Fitting a helical minibinder to a phage XkdN-like protein

A surface that mixes oily and charged side chains poses two problems at once: a binder must cover the nonpolar groups without stranding the charges beside them. The site considered here, on a bacterial phage XkdN-like protein, was such a surface, with helices presenting methionine, valine and leucine alongside arginine, glutamate and lysine. All structures and changes in binding were computed, and none was checked by measurement.

Target sequence: MLFEDEKDYIMRMVKEMVRVFFSLMLGKKYVSVELEDKNKYKVSGKPLKELLIMADNGEINEAENVVLSDIDYSNKNEVAAAALFYQYLSEKNDDFLMENNYSKEEVLDGIKQIIEKSGYSDLANIDGIL

Starting binder sequence: SEEEEKKIEKKAFKSLLKILVFLIKSYFKKNGGSGNSEEIKEFAEEVFEDARKSFPDVVDEEEFKEMVKEVEEELEEFLKQ

A model of the two together, with the target as the first chain:
């Protein structure tokens, strides 16, 4: 099937965007949702682990709405949690996303928005620790 | 179809480079813009080369250089401030 080739660039875009984002914001290479301690991350007042469970249960749009509801862009760990959420979605089967009224294009749009908005965050208080 | 797919990937790659430059600029702006400009340029070049590796055979060497030149000019203007 050739339709898979048209969508592979979206995943590659997301992967590169997340990789560079983590390098700059966290000083870390090879950060992934599978390697991180999910219990350390919260975003919009919710533990990341709960949001990933919501997505696994097919409540993807609902989880995304929670993630985006109240992000503190001055908090690098909260921004990282949002990025990890979108990275997690980017690793799901395309069929799973589509069955739950979501898409890889929405993953790309989501992480792009997080990155653009985080560029205005004041990280001075947190950067002093890095 | 193959030609159309490469067209789409080429546009995606160009968009990616612009997004990555925006991210780099935003980060170093928040760090006072006082970082070592040579280190920033080296990081950016690494970022662009790594991005190209994720999009193999999408752009030839001349196309890559042209795209990078455009985004590097934007970064260079930023570093002069």
């Amino acid at each position: 099937m050739l339709f898979e080739d048209e969508k592979d660039y979206i995943m590659r875009m997301v992967k590169e965007m997340v990789r560079v984002f983590f390098s700059l914001m966290l000083g870390k290479k090879y950060v992934s949702v599978e390697l991180e301690d999910k219990n350390k991350y919260k975003v919009s007042g919710k533990p990341l682990k709960e949001l990933l469970i919501m997505a696994d249960n097919g409540e993807i749009n609902e989880a995304e709405n929670v993630v985006l509801s109240d992000i503190d862009y001055s908090n690098k760990n909260e921004v990282a949690a949002a990025a990890l959420f979108y990275q997690y979605l980017s690793e799901k089967n395309d069929d799973f996303l589509m069955e739950n009224n979501y898409s890889k294009e929405e993953v790309l749009d989501g992480i792009k928005q997080i990155i653009e908005k985080s560029g205005y965050s004041d990280l001075a208080n947190i950067d002093g620790i890095l | 179809s193959e030609e159309e797919e490469k067209k789409i990937e080429k546009k995606a790659f160009k968009s990616l480079l612009k997004i990555l430059v925006f991210l780099i600029k935003s980060y170093f702006k928040k760090n006072g813009g006082s970082g070592n400009s040579e280190e920033i340029k080296e990081f950016a070049e690494e970022v662009f080369e790594d991005a190209r590796k994720s999009f193999p055979d999408v752009v030839d060497e001349e196309e890559f250089k042209e795209m990078v030149k455009e985004v590097e000019e934007e970064l260079e203007e930023f570093l002069k401030q």

The 81-residue binder met the site with two helices. On the first, Leu16, Ile19, Leu20, Leu23 and Tyr27 lay along a nonpolar strip running from target Met13 to Leu24. The second contributed Phe43, Val47, Asp50 and Ser54, and Phe55 followed in a loop. Each trial was compared with the baseline, meaning the best design up to that point.

In trial 1, the Leu23Met variant showed a large gain in predicted affinity. Leucine at this first-helix position had packed against target Val20 and Ile115. Methionine kept both contacts and also reached target Phe21, although binder Phe43 lost touch with target Val20. The longer, unbranched side chain probably followed the contours of the nonpolar patch more closely. This variant became the baseline.

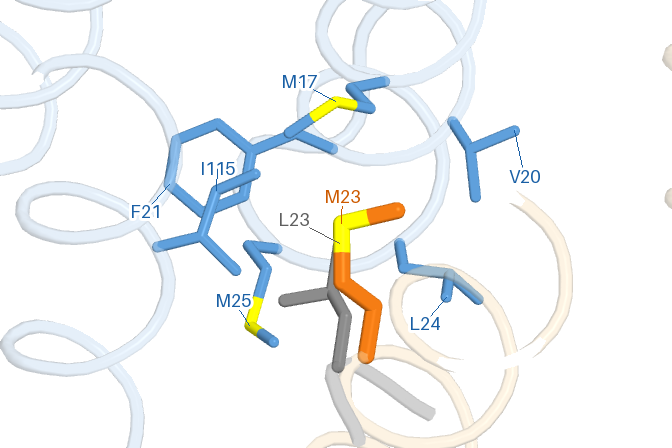
Leu23Met near target Val20, Phe21 and Ile115, with the old side chain in gray, the new one in orange and target residues in blue. Each close-up shows one of several predicted models, with close polar atoms joined by dashes; the description keeps to bonds found in a majority of the models.

As a result of Phe22Leu, Phe43Ala and Ser54Gln in trial 2, predicted affinity decreased. The binder adopted a different pose. On its second helix, Ala43 lost the phenylalanine's packing against target Leu24, and Gln54 kept only a backbone hydrogen bond to target Arg12, giving up serine's contacts with target Glu16. Leu22 merely grazed the target. The cost could not be assigned to one edit, and all were discarded.

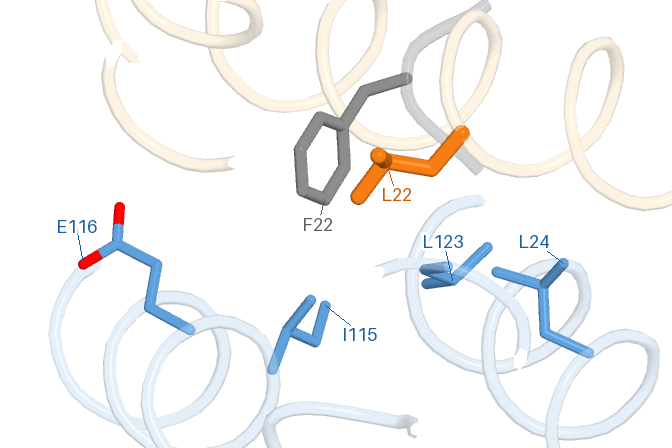
Phe22Leu near target Leu24 and Leu123.

In trial 3, grafting Leu16Ile, Ile19Thr and Tyr27Ser onto the baseline greatly loosened its modelled grip. No reliable pose emerged. The original residues had covered target Met13 and Glu16, Met17, and Leu24, respectively. Reshaping one and making the other two smaller and more polar plausibly removed too much of the first helix's packing surface.

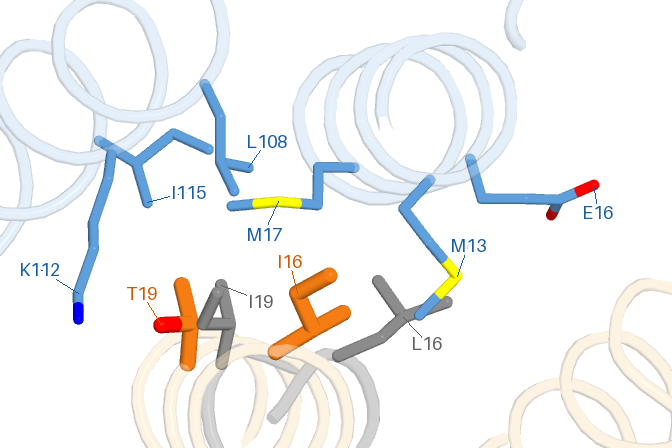
Leu16Ile and Ile19Thr near target Met13, Glu16 and Met17.

The trial 4 variant, with Leu16Val, Phe22Leu and Val47Ile, suffered a large loss of predicted affinity. Val16 and Ile47 retained their predecessors' partners, and Leu22 gained target Leu123, but binder Phe55 came away from target Tyr9 and Met13. Weaker packing at that end of the site may have outweighed the new contact, though the responsible edit was not isolated.

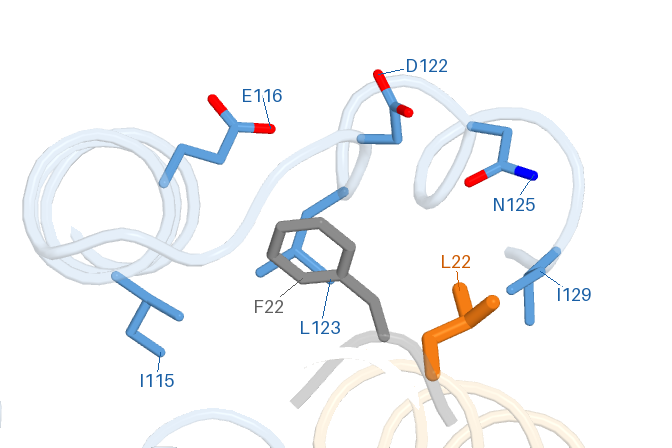
Phe22Leu near target Ile115 and Leu123.

With Tyr27Ile, Lys30Pro and Phe55Leu in trial 5, predicted affinity fell steeply. The binder could not be placed with confidence. Tyr27 had rested on target Leu24, and Phe55 on target Tyr9, Arg12 and Met13, so two aromatic contacts were altered together. Lys30 had no steady partner, but proline lacks a backbone amide hydrogen and could have disrupted the end of the first helix.

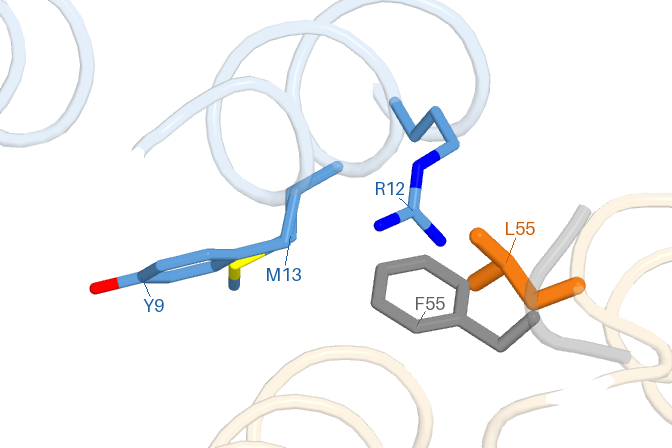
Phe55Leu near target Tyr9, Arg12 and Met13, with the variant laid onto the baseline pose.

Adding Asn31Glu in trial 6 left the modelled grip essentially unchanged. Neither side chain at this loop position made steady contact with the target, so the new charge apparently had little to act on. The baseline kept its asparagine.

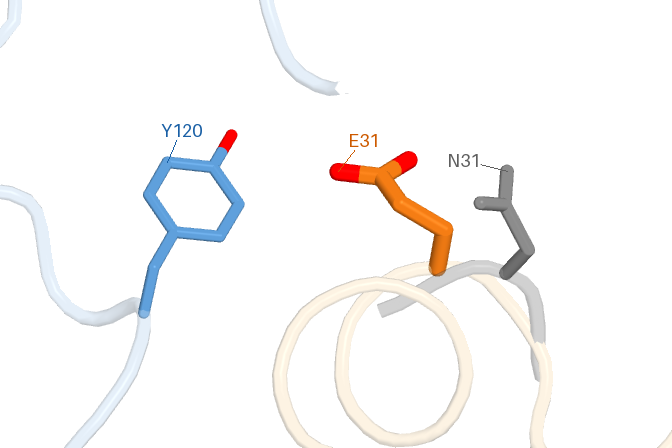
Asn31Glu near target Tyr120.

In trial 7, the Ile19Arg variant showed a large predicted loss of affinity. Arginine preserved the packing on target Met17 and added target Lys112 and Ile126, while binder Phe55 lost target Met13. However, its positive charge sat close to that of Lys112. Repulsion, together with the cost of partly burying a charge, probably outweighed the extra packing.

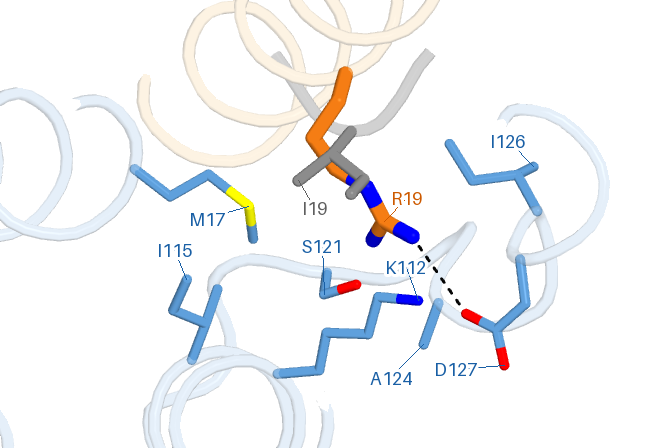
Ile19Arg near target Met17, Lys112 and Ile126.

As a result of Ser54Ala in trial 8, computed affinity decreased. Alanine retained the backbone hydrogen bond to target Arg12 and the packing on target Glu16, but had no hydroxyl to donate to the glutamate. On this baseline, that hydrogen bond appeared useful, and serine stayed.

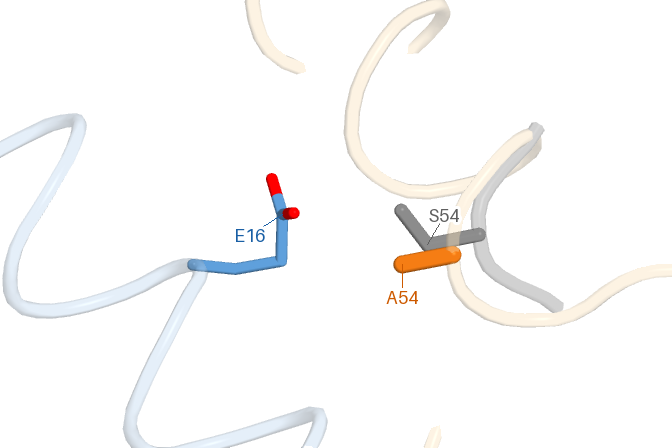
Ser54Ala beside target Glu16.

Grafting on Leu20Tyr, Phe22Leu and Lys30Phe in trial 9 loosened the predicted grip considerably. Leu20 had packed on target Met17 and Val20, whereas tyrosine hydrogen-bonded to target Glu16 in a shifted pose. Leu22 met target Asp122, Leu123 and Ile126, and Phe30 met target Gly27. Other new contacts formed near the target's C-terminus, but binder Met23 lost target Phe21 and Ile115, and binder Glu9 lost its salt bridge to target Arg12. Peripheral contacts seemed a poor exchange for central ones.

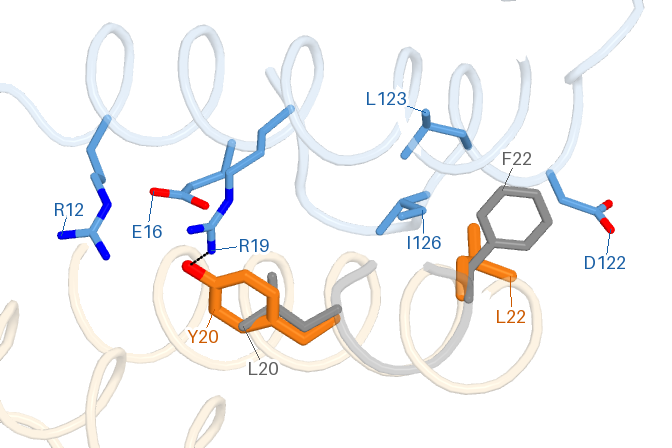
Phe22Leu and Leu20Tyr near target Glu16, Asp122, Leu123 and Ile126, with the old binder laid onto the new pose.

In trial 10, the Ser54Arg variant lost predicted affinity. Arginine replaced the hydrogen bond to target Glu16 with a salt bridge and packed against target Arg12 and Lys15. It also approached the like charge of target Arg19, while binder Asp50 now lay near target Glu16. These repulsions may have cost more than the salt bridge returned.

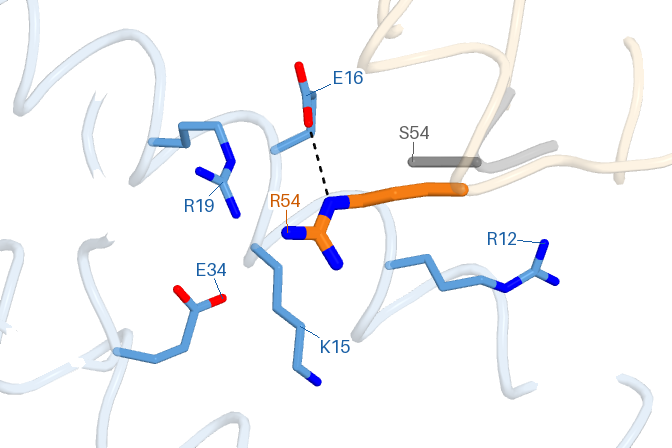
Ser54Arg among target Arg12, Lys15, Glu16 and Arg19.

Following Ala51Glu in trial 11, predicted affinity dropped sharply. Alanine on the second helix had only brushed target Glu16, and the variant had no dependable pose. A larger side chain may have crowded this spot, with the pairing of two negative charges a possible further penalty.

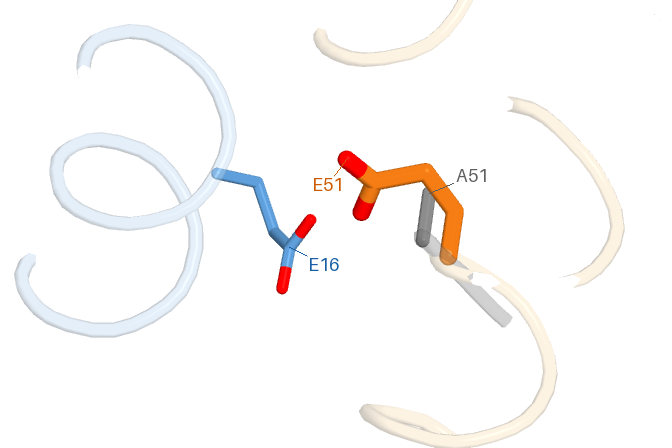
Ala51Glu beside target Glu16, with the variant laid onto the baseline pose.

In trial 12, grafting Glu5Gln, Ser15Glu and Asp50Ser onto the baseline improved its modelled grip. Glu5 had lain near the like charge of target Glu6, whereas neutral glutamine packed on that residue and hydrogen-bonded to its backbone. Ser15 had scarcely reached target Met13, whereas glutamate packed on it and formed a salt bridge with target Lys112. Ser50 hydrogen-bonded to target Glu16, which the aspartate had only skimmed. Each edit plausibly improved the match of charges, but their shares were not separated. All three joined Met23 in the new baseline.

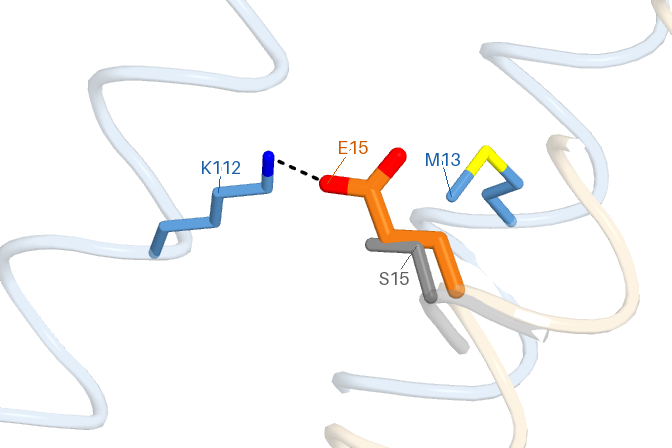
Ser15Glu beside target Met13 and Lys112.

The Glu15Thr, Leu16Gly and Phe43Leu variant of trial 13 showed a large loss of predicted affinity. No credible pose was found. Threonine could not form the salt bridge to target Lys112, and leucine offered less surface than Phe43 had to target Ser23 and Leu24. Glycine, a poor helix former, removed the side chain covering target Met13, Glu16 and Met17. Any of these could have contributed.

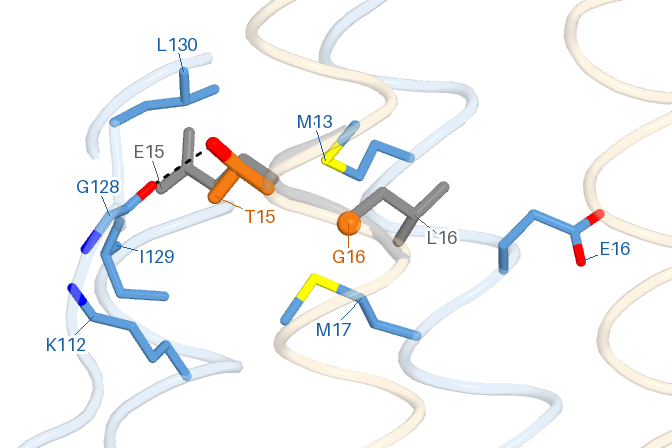
Glu15Thr and Leu16Gly near target Met13, Glu16, Met17 and Lys112.

As a result of Glu9Pro in trial 14, predicted affinity declined. Proline still packed on target Tyr9 but lost the salt bridge to target Arg12. The pose shifted, and binder Gln5 left target Glu6. Both the missing charge and distortion of the first helix were likely causes.

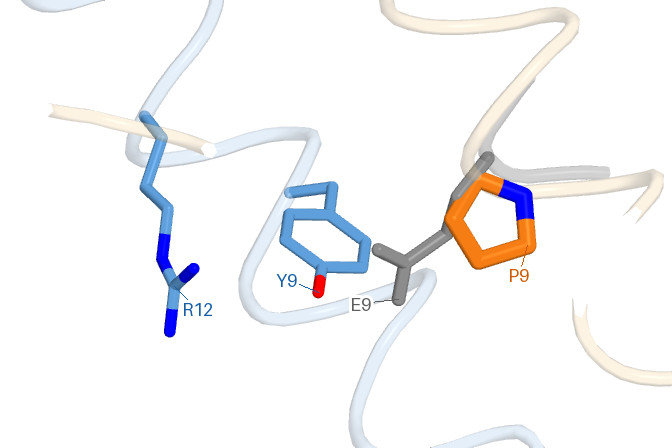
Glu9Pro beside target Tyr9 and Arg12.

Introducing Phe22Ala, Tyr27Phe and Ser54Ala in trial 15 left the predicted grip about the same. Position 22 made only glancing contacts before and after. Phe27 kept target Leu24 and added target Tyr120, and binder Ile19 gained target Leu123. Ala54 again lacked the hydrogen bond to target Glu16. The added packing may have compensated, or binder Ser50 may have made that bond less important. The baseline was retained.

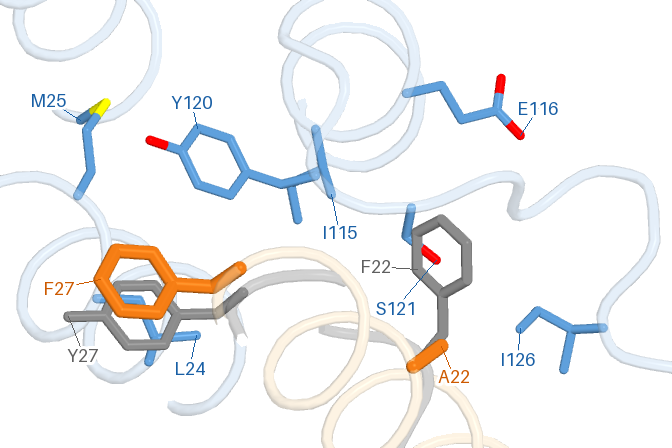
Phe22Ala and Tyr27Phe near target Leu24, Ile115 and Tyr120.

In trial 16, the variant bearing Glu15Tyr, Tyr27Lys and Lys30Ser roughly matched the baseline in predicted affinity. In a shifted pose, Tyr15 traded the salt bridge with target Lys112 for a hydrogen bond and spread over target Ile126, Asp127 and Gly128. Lys27 still packed on target Leu24 and hydrogen-bonded to its backbone. Ser30 gave up the salt bridge to target Asp122 and the packing on target Leu123 that Lys30 made in this baseline. Gains and losses apparently balanced, and the edits were not kept.

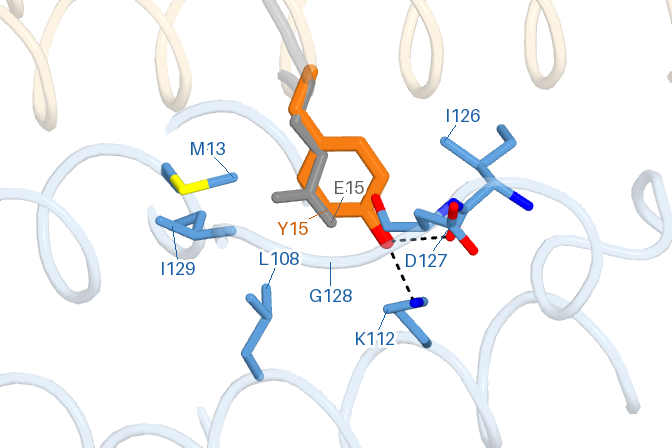
Glu15Tyr near target Met13, Lys112 and Ile126.

With Ser54Gln alone in trial 17, computed affinity held. Glutamine lost the hydrogen bond to target Glu16 but packed on that residue and on target Arg12, keeping the backbone bond to the latter. The serine hydroxyl thus seemed dispensable with Ser50 present, although replacing it brought no advantage and Ser54 remained.

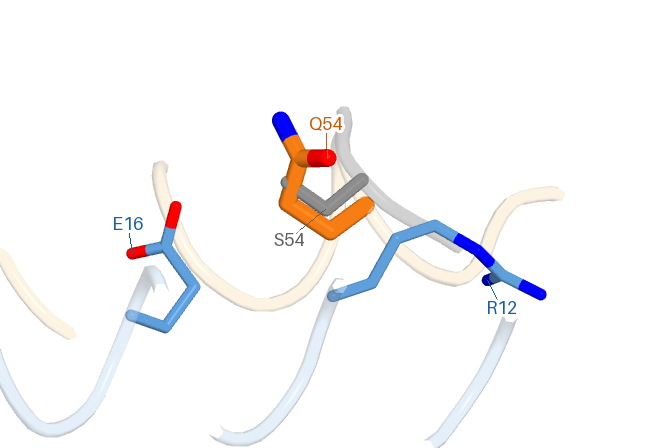
Ser54Gln beside target Arg12 and Glu16.

Grafting Ala51Tyr onto the baseline in trial 18 greatly weakened its modelled grip. The ring packed on target Glu16, which alanine had barely reached, but the pose shifted. Despite new contacts elsewhere, binder Gln5 lost target Glu6 and binder Ile8 lost target Tyr9. Since glutamate had also fared badly here, limited room was the simplest common explanation.

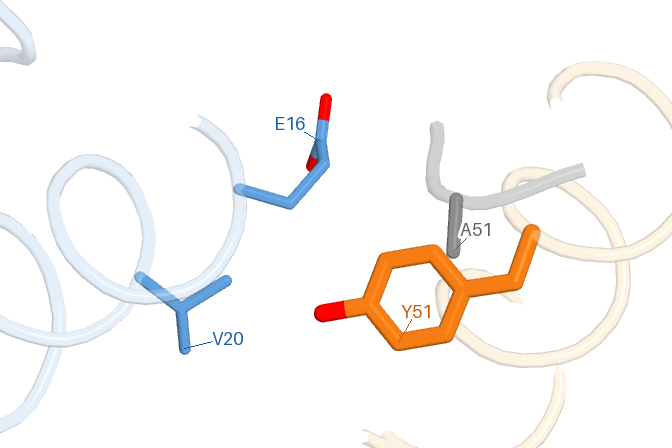
Ala51Tyr near target Glu16 and Val20.

In trial 19, the Ser54Pro variant showed a large loss of predicted affinity. Proline kept the backbone bond to target Arg12 and packed on it and target Glu16, without serine's hydrogen bond to the glutamate. The pose shifted, and binder Glu15 lost target Met13. Because glutamine had been tolerated without that hydrogen bond, strain at the end of the second helix was the likelier cause.

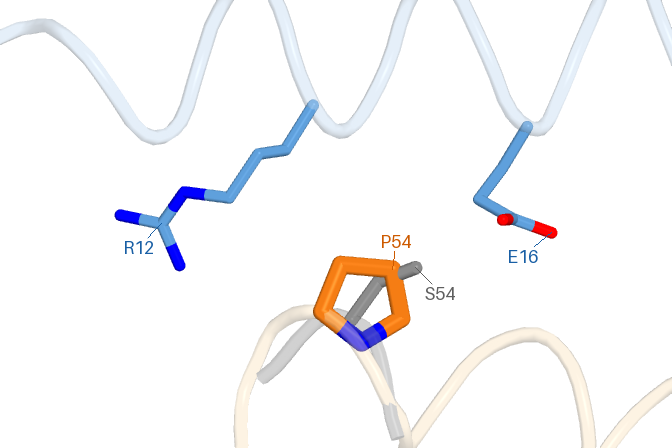
Ser54Pro beside target Arg12 and Glu16.

The best design overall was that of trial 12, carrying Glu5Gln, Ser15Glu, Leu23Met and Asp50Ser. Its interface was modelled with confidence, and its predicted binding was far stronger than that of the starting design.

Final binder sequence: SEEEQKKIEKKAFKELLKILVFMIKSYFKKNGGSGNSEEIKEFAEEVFESARKSFPDVVDEEEFKEMVKEVEEELEEFLKQ

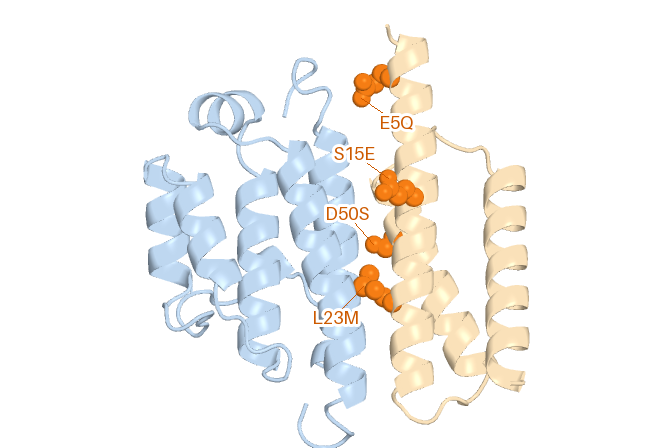
The final complex, with the target in pale blue, the binder in pale orange and side chains that differ from the start as orange spheres.

The predictions favored a nonpolar core of binder Leu16, Ile19, Leu20 and Met23 over target Met13, Met17, Val20, Phe21 and Ile115, with the clearest single benefit from flexible methionine at 23. Binder Phe43 and Phe55 flanked this core, although they were replaced only alongside other edits. Position 27 appeared to need a side chain long enough to cover target Leu24. Around the rim, the preferred design placed binder Glu9 against target Arg12 and binder Glu15 against target Lys112, with neutral Gln5 and Ser50 facing target glutamates. Position 51 favored small alanine, and position 54 was best served by serine, with glutamine tolerated once the rim had changed. The predictions disfavored arginine at 19 or 54, proline in the contacting helices, bulk at 51, and new peripheral contacts gained at the expense of the core.